The binder covered a mostly loop-built surface of a protein tyrosine phosphatase from Anaeramoeba flamelloides, where exposed aromatic side chains lay among charged residues and stretches of accessible backbone. All structures and binding effects described here came from computational prediction, not from measurement.

Target sequence: MTNNKKPIPQEEFRLKLFDLKPTTTVNKSRSRIKWGGPPDKILDGLYLGSFETASSLEELEKVNITHTLNMHHEKAEHPNIITKNLPIWDDPEWDLLSILEECFDFIDKAIKSDGNVLVHCHAGISRSAAVVIGYVMKTQKKNYEDAYSFVKEKRRWAFPNEGFVKQLKTLDK

Starting binder, a 64-residue helical miniprotein: NPPVLSEEEQDRIIEAILRETDGLSEEEAEDLIEKRVEELAAQGYRDLAARVLTQFYDRVKEQQ

A model of the two together, with the target as the first chain:
Amino acid sequence: MTNNKKPIPQEEFRLKLFDLKPTTTVNKSRSRIKWGGPPDKILDGLYLGSFETASSLEELEKVNITHTLNMHHEKAEHPNIITKNLPIWDDPEWDLLSILEECFDFIDKAIKSDGNVLVHCHAGISRSAAVVIGYVMKTQKKNYEDAYSFVKEKRRWAFPNEGFVKQLKTLDK
Amino acid sequence: NPPVLSEEEQDRIIEAILRETDGLSEEEAEDLIEKRVEELAAQGYRDLAARVLTQFYDRVKEQQ
Repeated sequence: MTNNKKPIPQEEFRLKLFDLKPTTTVNKSRSRIKWGGPPDKILDGLYLGSFETASSLEELEKVNITHTLNMHHEKAEHPNIITKNLPIWDDPEWDLLSILEECFDFIDKAIKSDGNVLVHCHAGISRSAAVVIGYVMKTQKKNYEDAYSFVKEKRRWAFPNEGFVKQLKTLDK
Repeated sequence: NPPVLSEEEQDRIIEAILRETDGLSEEEAEDLIEKRVEELAAQGYRDLAARVLTQFYDRVKEQQ
């Protein structure tokens, strides 16, 4: 059954954005926005980015990426780059904690081998950000809020879903 | 608690936000999106805010 509740007309919930008028403006400036540009450096040897960045050998070579940890369901593999695929869903109910140790082991091995690891998903917003925040919590001895702030400062787009946030917070000391 | 939004209402909000970036420079569009994401999250719509970010990424990717 569908939800039959109607908003009250005079108290209708109004985000300022609901009142925006359609526009016919040609969006030429948007063609220069490249989220598939260089990945963001989080720690020495640790990078966070998008699937498009991971798919560009040119971008990976610019920062000497040697390893990729892929949380997305599509693969972006390259010769001479060691890739681990651990696809997960960007779903608040997905069990993030169950895969963190495996992710951290891969990141640790890459960094210990004097390599550079890119952790990525589709947009580098939720899944890969959650893994990287967890790694920062562990290795930098930070609670969730401090680790999130640290990562967010380096990648403004980091924004784990609510379920991942709740799961990571259970690791706080 | 904020009102529950249908998927159709969420789609319209996302589209409206993305249209706000029409004609903006790269830097301006990114700043606007971040502002809207923060506003939605502050109103209790964290998952909708995440959808805005993902669809902004997809839209920019399609243009490249």

At the outset, the binder's helix 2 offered Glu30, Asp31 and Glu34 to target Arg156. Binder Val37 and Ala41, along with Arg46, Ala49, Ala50 and Leu53 from helix 3, gathered around target Phe159. Further along helix 3, Phe56, Tyr57 and Val60 lay against target Trp35. Each mutant was made from the current lead, initially this design, and compared with it.

## Mutant 1: position 61

With Lys61→Ile, near the end of helix 3, the binder was predicted to bind better. The lysine had only grazed target Glu52 and His122, whereas the isoleucine rested against Glu52. The lysine had formed no salt bridge there, so a compact hydrophobic group probably made better use of the glutamate's aliphatic stem. This mutant became the current lead.

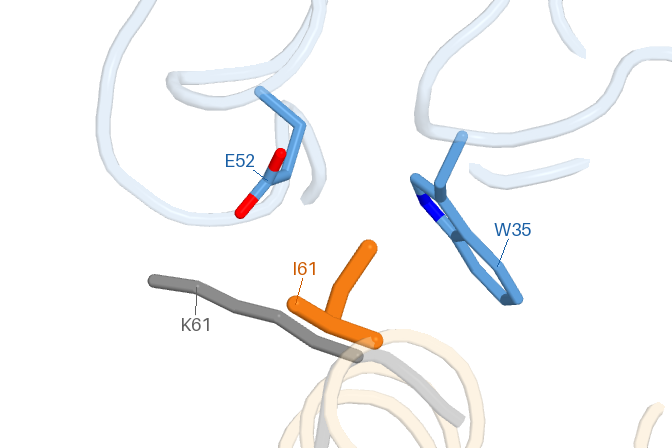
Lys61→Ile near target Trp35 and Glu52, with the old binder overlaid on the new pose; in the close-ups the old side chain is gray, the new one orange and target residues blue. In every panel, a dashed line is a polar contact in that particular model; the text counts only contacts that most of the models share.

## Mutant 2: position 50

Ala50→Thr, in helix 3, had a large positive predicted effect. The alanine had simply touched target Phe159, while the threonine hydrogen-bonded to that residue's backbone. A small side chain with a hydroxyl can satisfy an exposed loop peptide group without needing much room, which plausibly explains the gain. Thr50 was carried forward.

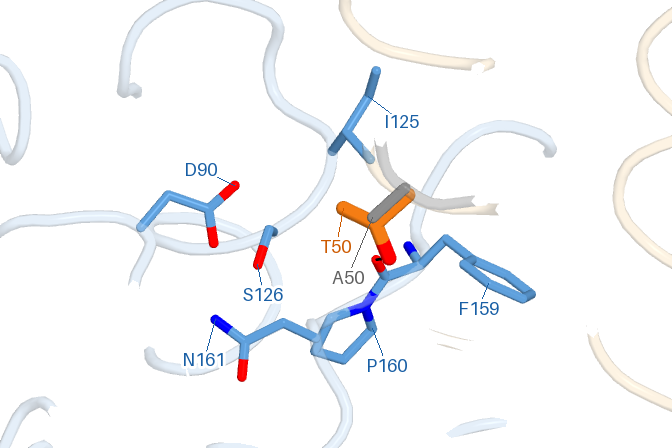
Ala50→Thr with target Phe159, Pro160, Asn161 and neighbouring residues.

## Mutant 3: position 30

Glu30→Asp, in helix 2, left predicted binding about the same. The shorter acid kept target Trp157 but no longer reached target Ile33. The binder moved somewhat, and its Arg12 lost touch with target Gln10. Neither lost contact seemed to matter much, and the current lead stood.

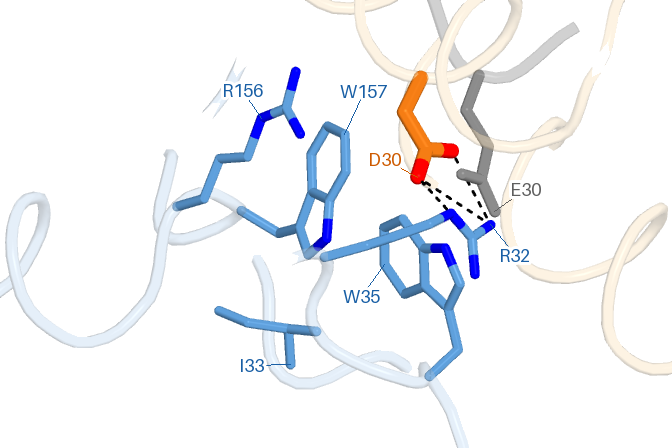
Glu30→Asp beside target Arg32, Ile33 and Trp157.

## Mutant 4: positions 30, 47 and 51

The modelled interaction got stronger with Glu30→Asp/Asp47→Asn/Arg51→Lys. In helix 3, Asp47 had hydrogen-bonded to the backbone of target Glu162 while sitting close to its negative charge. Asn47 kept the bond, removed the like-charge pairing and added contact with target Pro92. Asp30 exchanged target Ile33 for Arg32 while keeping Trp157, and binder Ala41 regained contact with target Phe159. Neither residue at 51 consistently met the target.

Since Asp30 alone had been neutral, relief of repulsion at 47 was an attractive explanation, although it was never tested separately. All three substitutions entered the current lead.

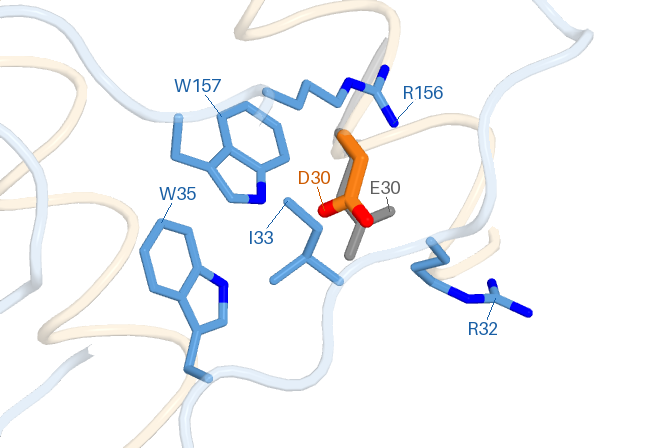
Glu30→Asp in mutant 4, with target Arg32, Ile33 and Trp157.

## Mutant 5: position 30

Asp30→Asn made no appreciable difference to the modelled interaction. The amide stayed against target Trp157 and touched Ile33 in place of Arg32. Despite the nearby target arginines, a negative charge seemed dispensable at this spot on helix 2. The current lead kept Asp30.

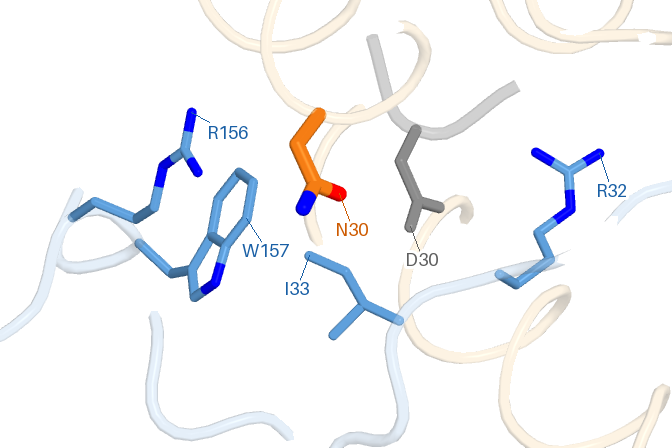
Asp30→Asn among target Arg32, Ile33, Arg156 and Trp157.

## Mutant 6: positions 30, 53 and 58

Asp30→Glu/Leu53→Asp/Asp58→Glu was predicted to bind far worse. The binder could not be placed reliably, so its new contacts were unknown. In the current lead, Leu53 of helix 3 nestled among target Ile125, Trp157 and Phe159, and Asp58 hydrogen-bonded to target His122. Glutamate at 30 had already been tolerated. Burying a carboxylate in the leucine's hydrophobic site was the likeliest problem, though lengthening residue 58 may have contributed. The mutant was dropped.

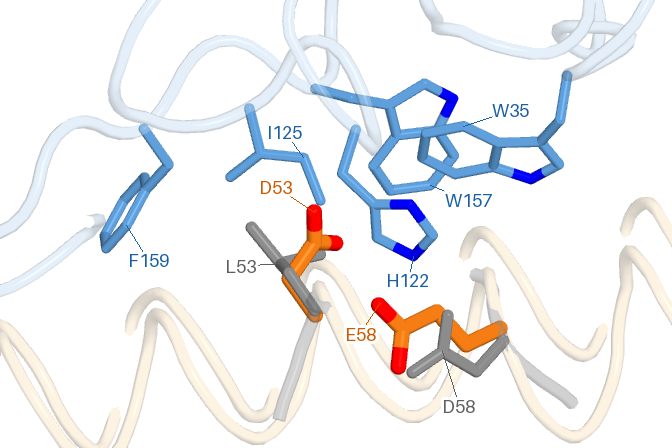
Leu53→Asp and Asp58→Glu, overlaid on the earlier design's pose, with target His122, Ile125, Trp157 and Phe159.

## Mutant 7: position 27

For Glu27→Ile, early in helix 2, the predicted effect was neutral. The glutamate had brushed target Arg32, and the isoleucine, in a somewhat altered pose, only skimmed target Arg30 and Arg32. This position appeared too peripheral for either chemistry to count, and the substitution was not kept.

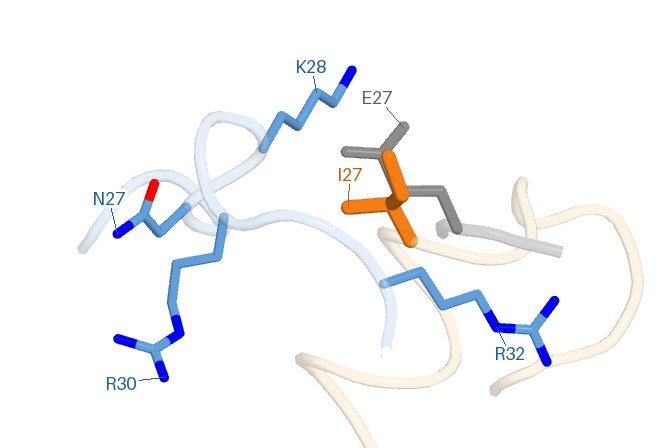
Glu27→Ile near target Arg30 and Arg32.

## Mutant 8: positions 9, 26 and 49

The modelled interaction became much weaker with Glu9→Gln/Glu26→Phe/Ala49→Val. Glu26 in helix 2 had formed a salt bridge with target Arg32; the phenylalanine lay against target Arg30, Arg32 and Ile33 but could not replace that pairing. Val49 still touched target Phe159, and Gln9 in helix 1, previously clear of the target, grazed its Ile8 and Gln10.

As the binder moved, its Glu34 met target Trp157 and its Tyr57 bonded to the target Glu52 backbone, but Ala41 and Asn47 lost their contacts. The missing salt bridge, extra bulk at 49, or both could have been responsible. The current lead was retained.

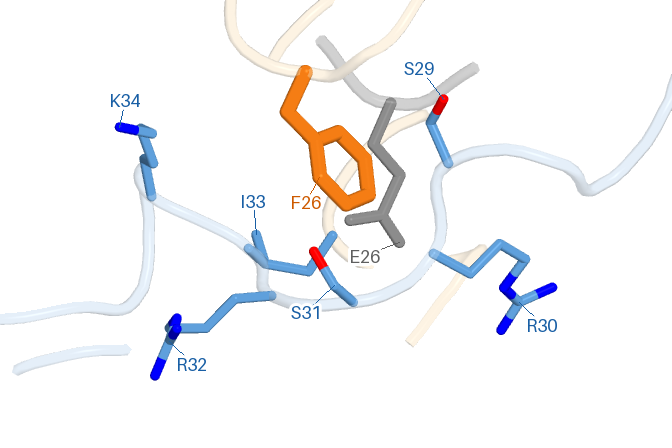
Glu26→Phe against target Arg30, Arg32 and Ile33.

## Mutant 9: positions 41, 47 and 57

Ala41→Met/Asp-derived Asn47→His/Tyr57→His had a strongly negative predicted effect. Met41 in helix 2 still met target Phe159, but His47 gave up both target Pro92 and the bond to the Glu162 backbone. His57 remained near target Trp35, His122 and Ala123, without the tyrosine's contact with Ser50 or its bond to the His122 backbone.

In the displaced binder, Arg46 left target Val165, and Thr50 touched Phe159 without hydrogen-bonding to it. Losing backbone anchors along helix 3 probably hurt, but no single substitution could be blamed. None was kept.

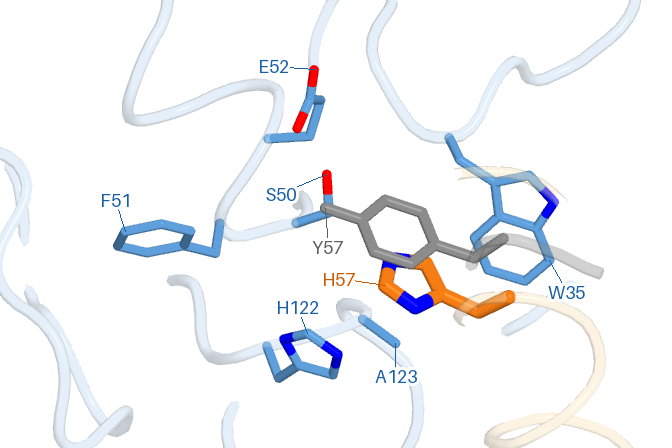
Tyr57→His with target Trp35, Ser50, His122 and Ala123.

## Mutant 10: position 38

Glu38→Ala was predicted to bind about as well as the current lead. This helix 2 glutamate had made only glancing contact with target Lys152 and Phe159, and the alanine made none consistently. A small rearrangement also drew binder Ala41 off Phe159, apparently at little cost. Glu38 stayed.

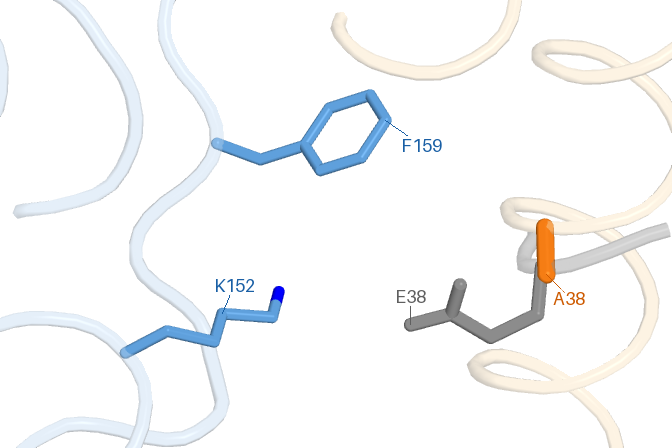
Glu38→Ala near target Lys152 and Phe159.

## Mutant 11: position 59

Arg59→His, late in helix 3, left the modelled interaction essentially unchanged. The binder settled a little differently, but neither side chain engaged the target persistently, consistent with a position outside the interface. The substitution was not adopted.

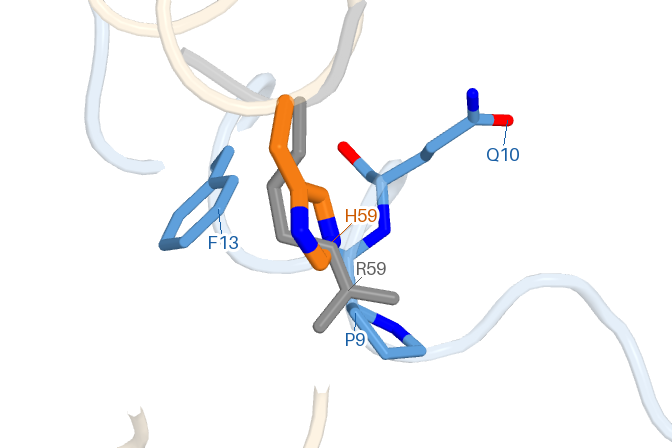
Arg59→His, with the old binder overlaid on the new pose, and target Pro9, Gln10 and Phe13.

## Mutant 12: positions 19, 30 and 46

With Arg19→Ile/Asp30→Asn/Arg46→Ala, the binder was predicted to bind much more weakly. Arg46, at the start of helix 3, had stretched along target Phe159, Glu162 and Val165 and hydrogen-bonded to the Pro160 backbone. Alanine retained only Glu162, and as the binder moved, Ala41 left target Phe159 and Asn47 left Pro92.

Residue 19 in helix 1 stayed clear of the target, and Asn30, now touching only Trp157, had been neutral alone. That pointed to the loss of arginine's reach and hydrogen-bond donors at 46 as the probable cause. The mutant was discarded.

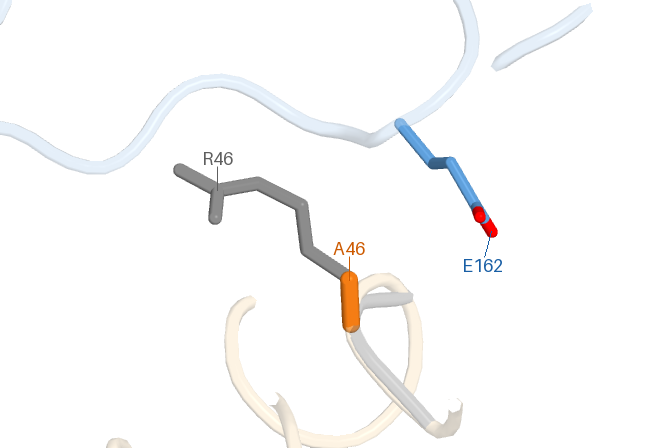
Arg46→Ala beside target Glu162, with the old binder overlaid on the new pose.

## Mutant 13: positions 38, 48 and 57

Glu38→Met/Leu48→Trp/Tyr57→Ile was predicted to bind much worse. The binder adopted a different pose, with Ile57 against target Ile33, Trp35, Ala123 and Ile125, having lost Ser50 and His122, including the backbone bond. Met38 leaned on target Phe159 where glutamate had only brushed it, and Trp48 in helix 3, like the leucine, found no lasting partner. The new hydrophobic contacts seemingly could not replace the tyrosine's anchoring, although the other substitutions may have shared the blame. The current lead remained.

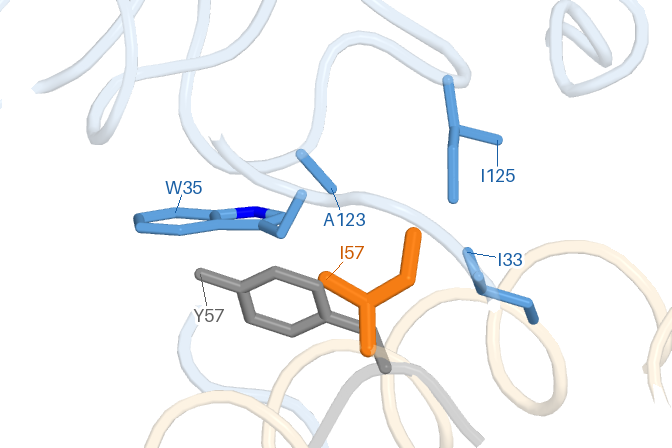
Tyr57→Ile with target Ile33, Trp35, Ala123 and Ile125, the old binder overlaid on the new pose.

## Mutant 14: positions 46, 49 and 53

For Arg46→Tyr/Ala49→Gln/Leu53→Val, all in helix 3, the predicted effect was large and negative. Tyr46 held none of the arginine's contacts. Gln49 still met target Phe159, and Val53 kept the leucine's neighbours while adding target Trp35. The binder moved, bringing its Ile33 to target Trp157 but detaching Ala41 and Asn47. As in mutant 12, removing Arg46 was a plausible cause, though a larger residue at 49 and a shorter one at 53 could also have disturbed the fit. Nothing was carried forward.

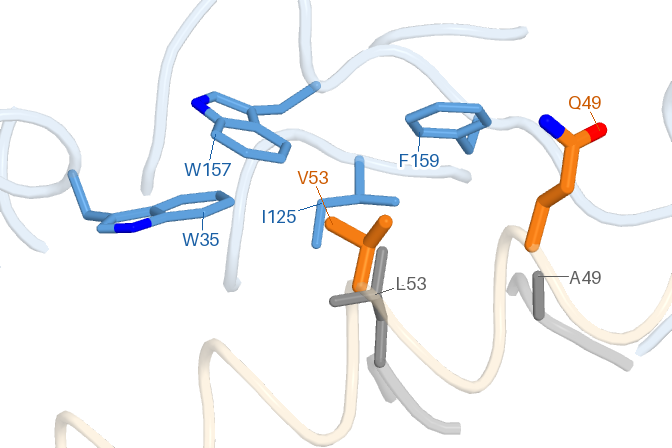
Leu53→Val and Ala49→Gln with target Trp35, Ile125, Trp157 and Phe159.

## Mutant 15: position 30

Predicted binding was about the same after Asp30→Phe. The ring left target Arg32 and spread over Ile33, Trp35, Arg156 and Trp157. With the binder repositioned, its Glu26 hydrogen-bonded to target Trp35 and its Phe56 reached Trp157, but Tyr57 lost its close fit against Trp35 and His122, and Ala41 left Phe159. Gains and losses may have cancelled. Asp30 was retained.

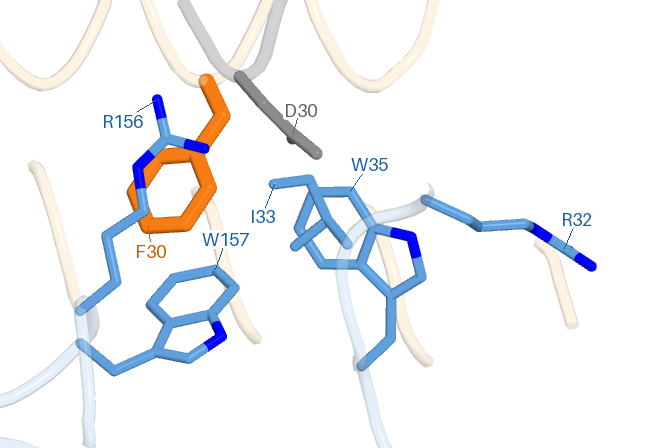
Asp30→Phe among target Ile33, Trp35, Arg156 and Trp157.

## Mutant 16: positions 16, 30 and 57

Ala16→His/Asp30→Arg/Tyr57→Phe made the modelled interaction far weaker. Phe57 preserved the tyrosine's contacts with target Trp35, Ser50, His122 and Ala123 but, lacking the hydroxyl, lost the bond to the His122 backbone. Arg30 kept only target Trp157 and brought positive charge into an arginine-rich area. His16 in helix 1 newly touched target Leu20, and a change in pose brought binder Phe56 and Val60 against target Ile33. The missing hydroxyl fitted the other losses at 57, but repulsion at 30 or the larger residue at 16 could not be excluded. The mutant was set aside.

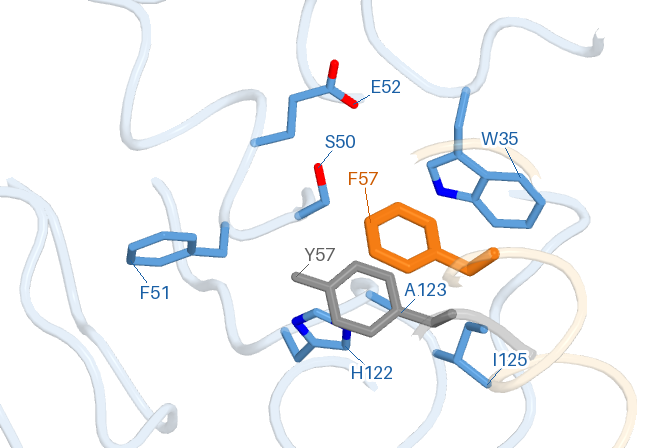
Tyr57→Phe with target Trp35, Ser50, His122 and Ala123.

## The final design

The best design was mutant 4, carrying Glu30→Asp/Asp47→Asn/Ala50→Thr/Arg51→Lys/Lys61→Ile relative to the start. It was predicted to bind far more tightly than the starting binder, with a confidently modelled interface.

Final sequence: NPPVLSEEEQDRIIEAILRETDGLSEEEADDLIEKRVEELAAQGYRNLATKVLTQFYDRVIEQQ

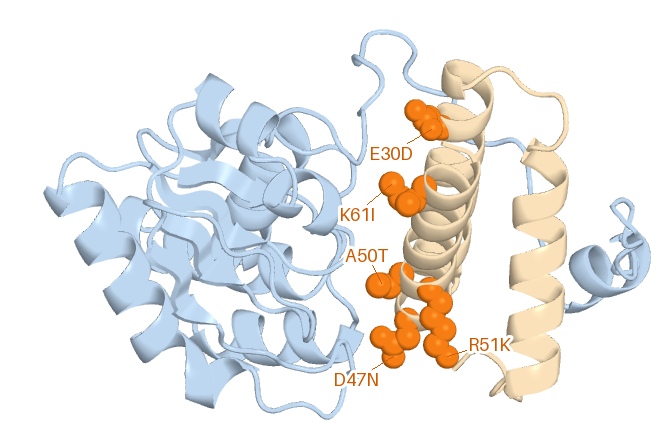
The whole final complex, with the target pale blue, the binder pale orange and side chains that differ from the start as orange spheres.

## What this target wants

The predictions favored a helix 3 that combined hydrophobic contact with hydrogen bonds to the target's loop backbone. The clearest evidence, from single substitutions, was for a small hydroxyl-bearing residue at binder position 50, bonding to target Phe159, and a hydrophobic residue at 61 against target Glu52. Combined substitutions suggested keeping Arg46 for the target Pro160 backbone, a neutral amide at 47 beside target Glu162, Leu53 among target Ile125, Trp157 and Phe159, and Tyr57 with its bond to the target His122 backbone.

Around these, the final model placed small or aliphatic binder residues at 37, 41 and 49 against target Phe159, Phe56 and Val60 against target Trp35, and Ile13 and Leu40 against target Phe18. The binder's acidic Glu20, Glu26 and Asp31/Glu34 paired with target Arg14, Arg32 and Arg156, respectively. Most of these contacts were never varied. Binder positions 27, 30, 38 and 59 tolerated the single substitutions tried but offered no gain.

With the caution that these changes were only tested in combination, the predictions argued against placing a charge at 53, replacing Arg46 or Tyr57, enlarging Ala49, and trading the Glu26 salt bridge for hydrophobic bulk.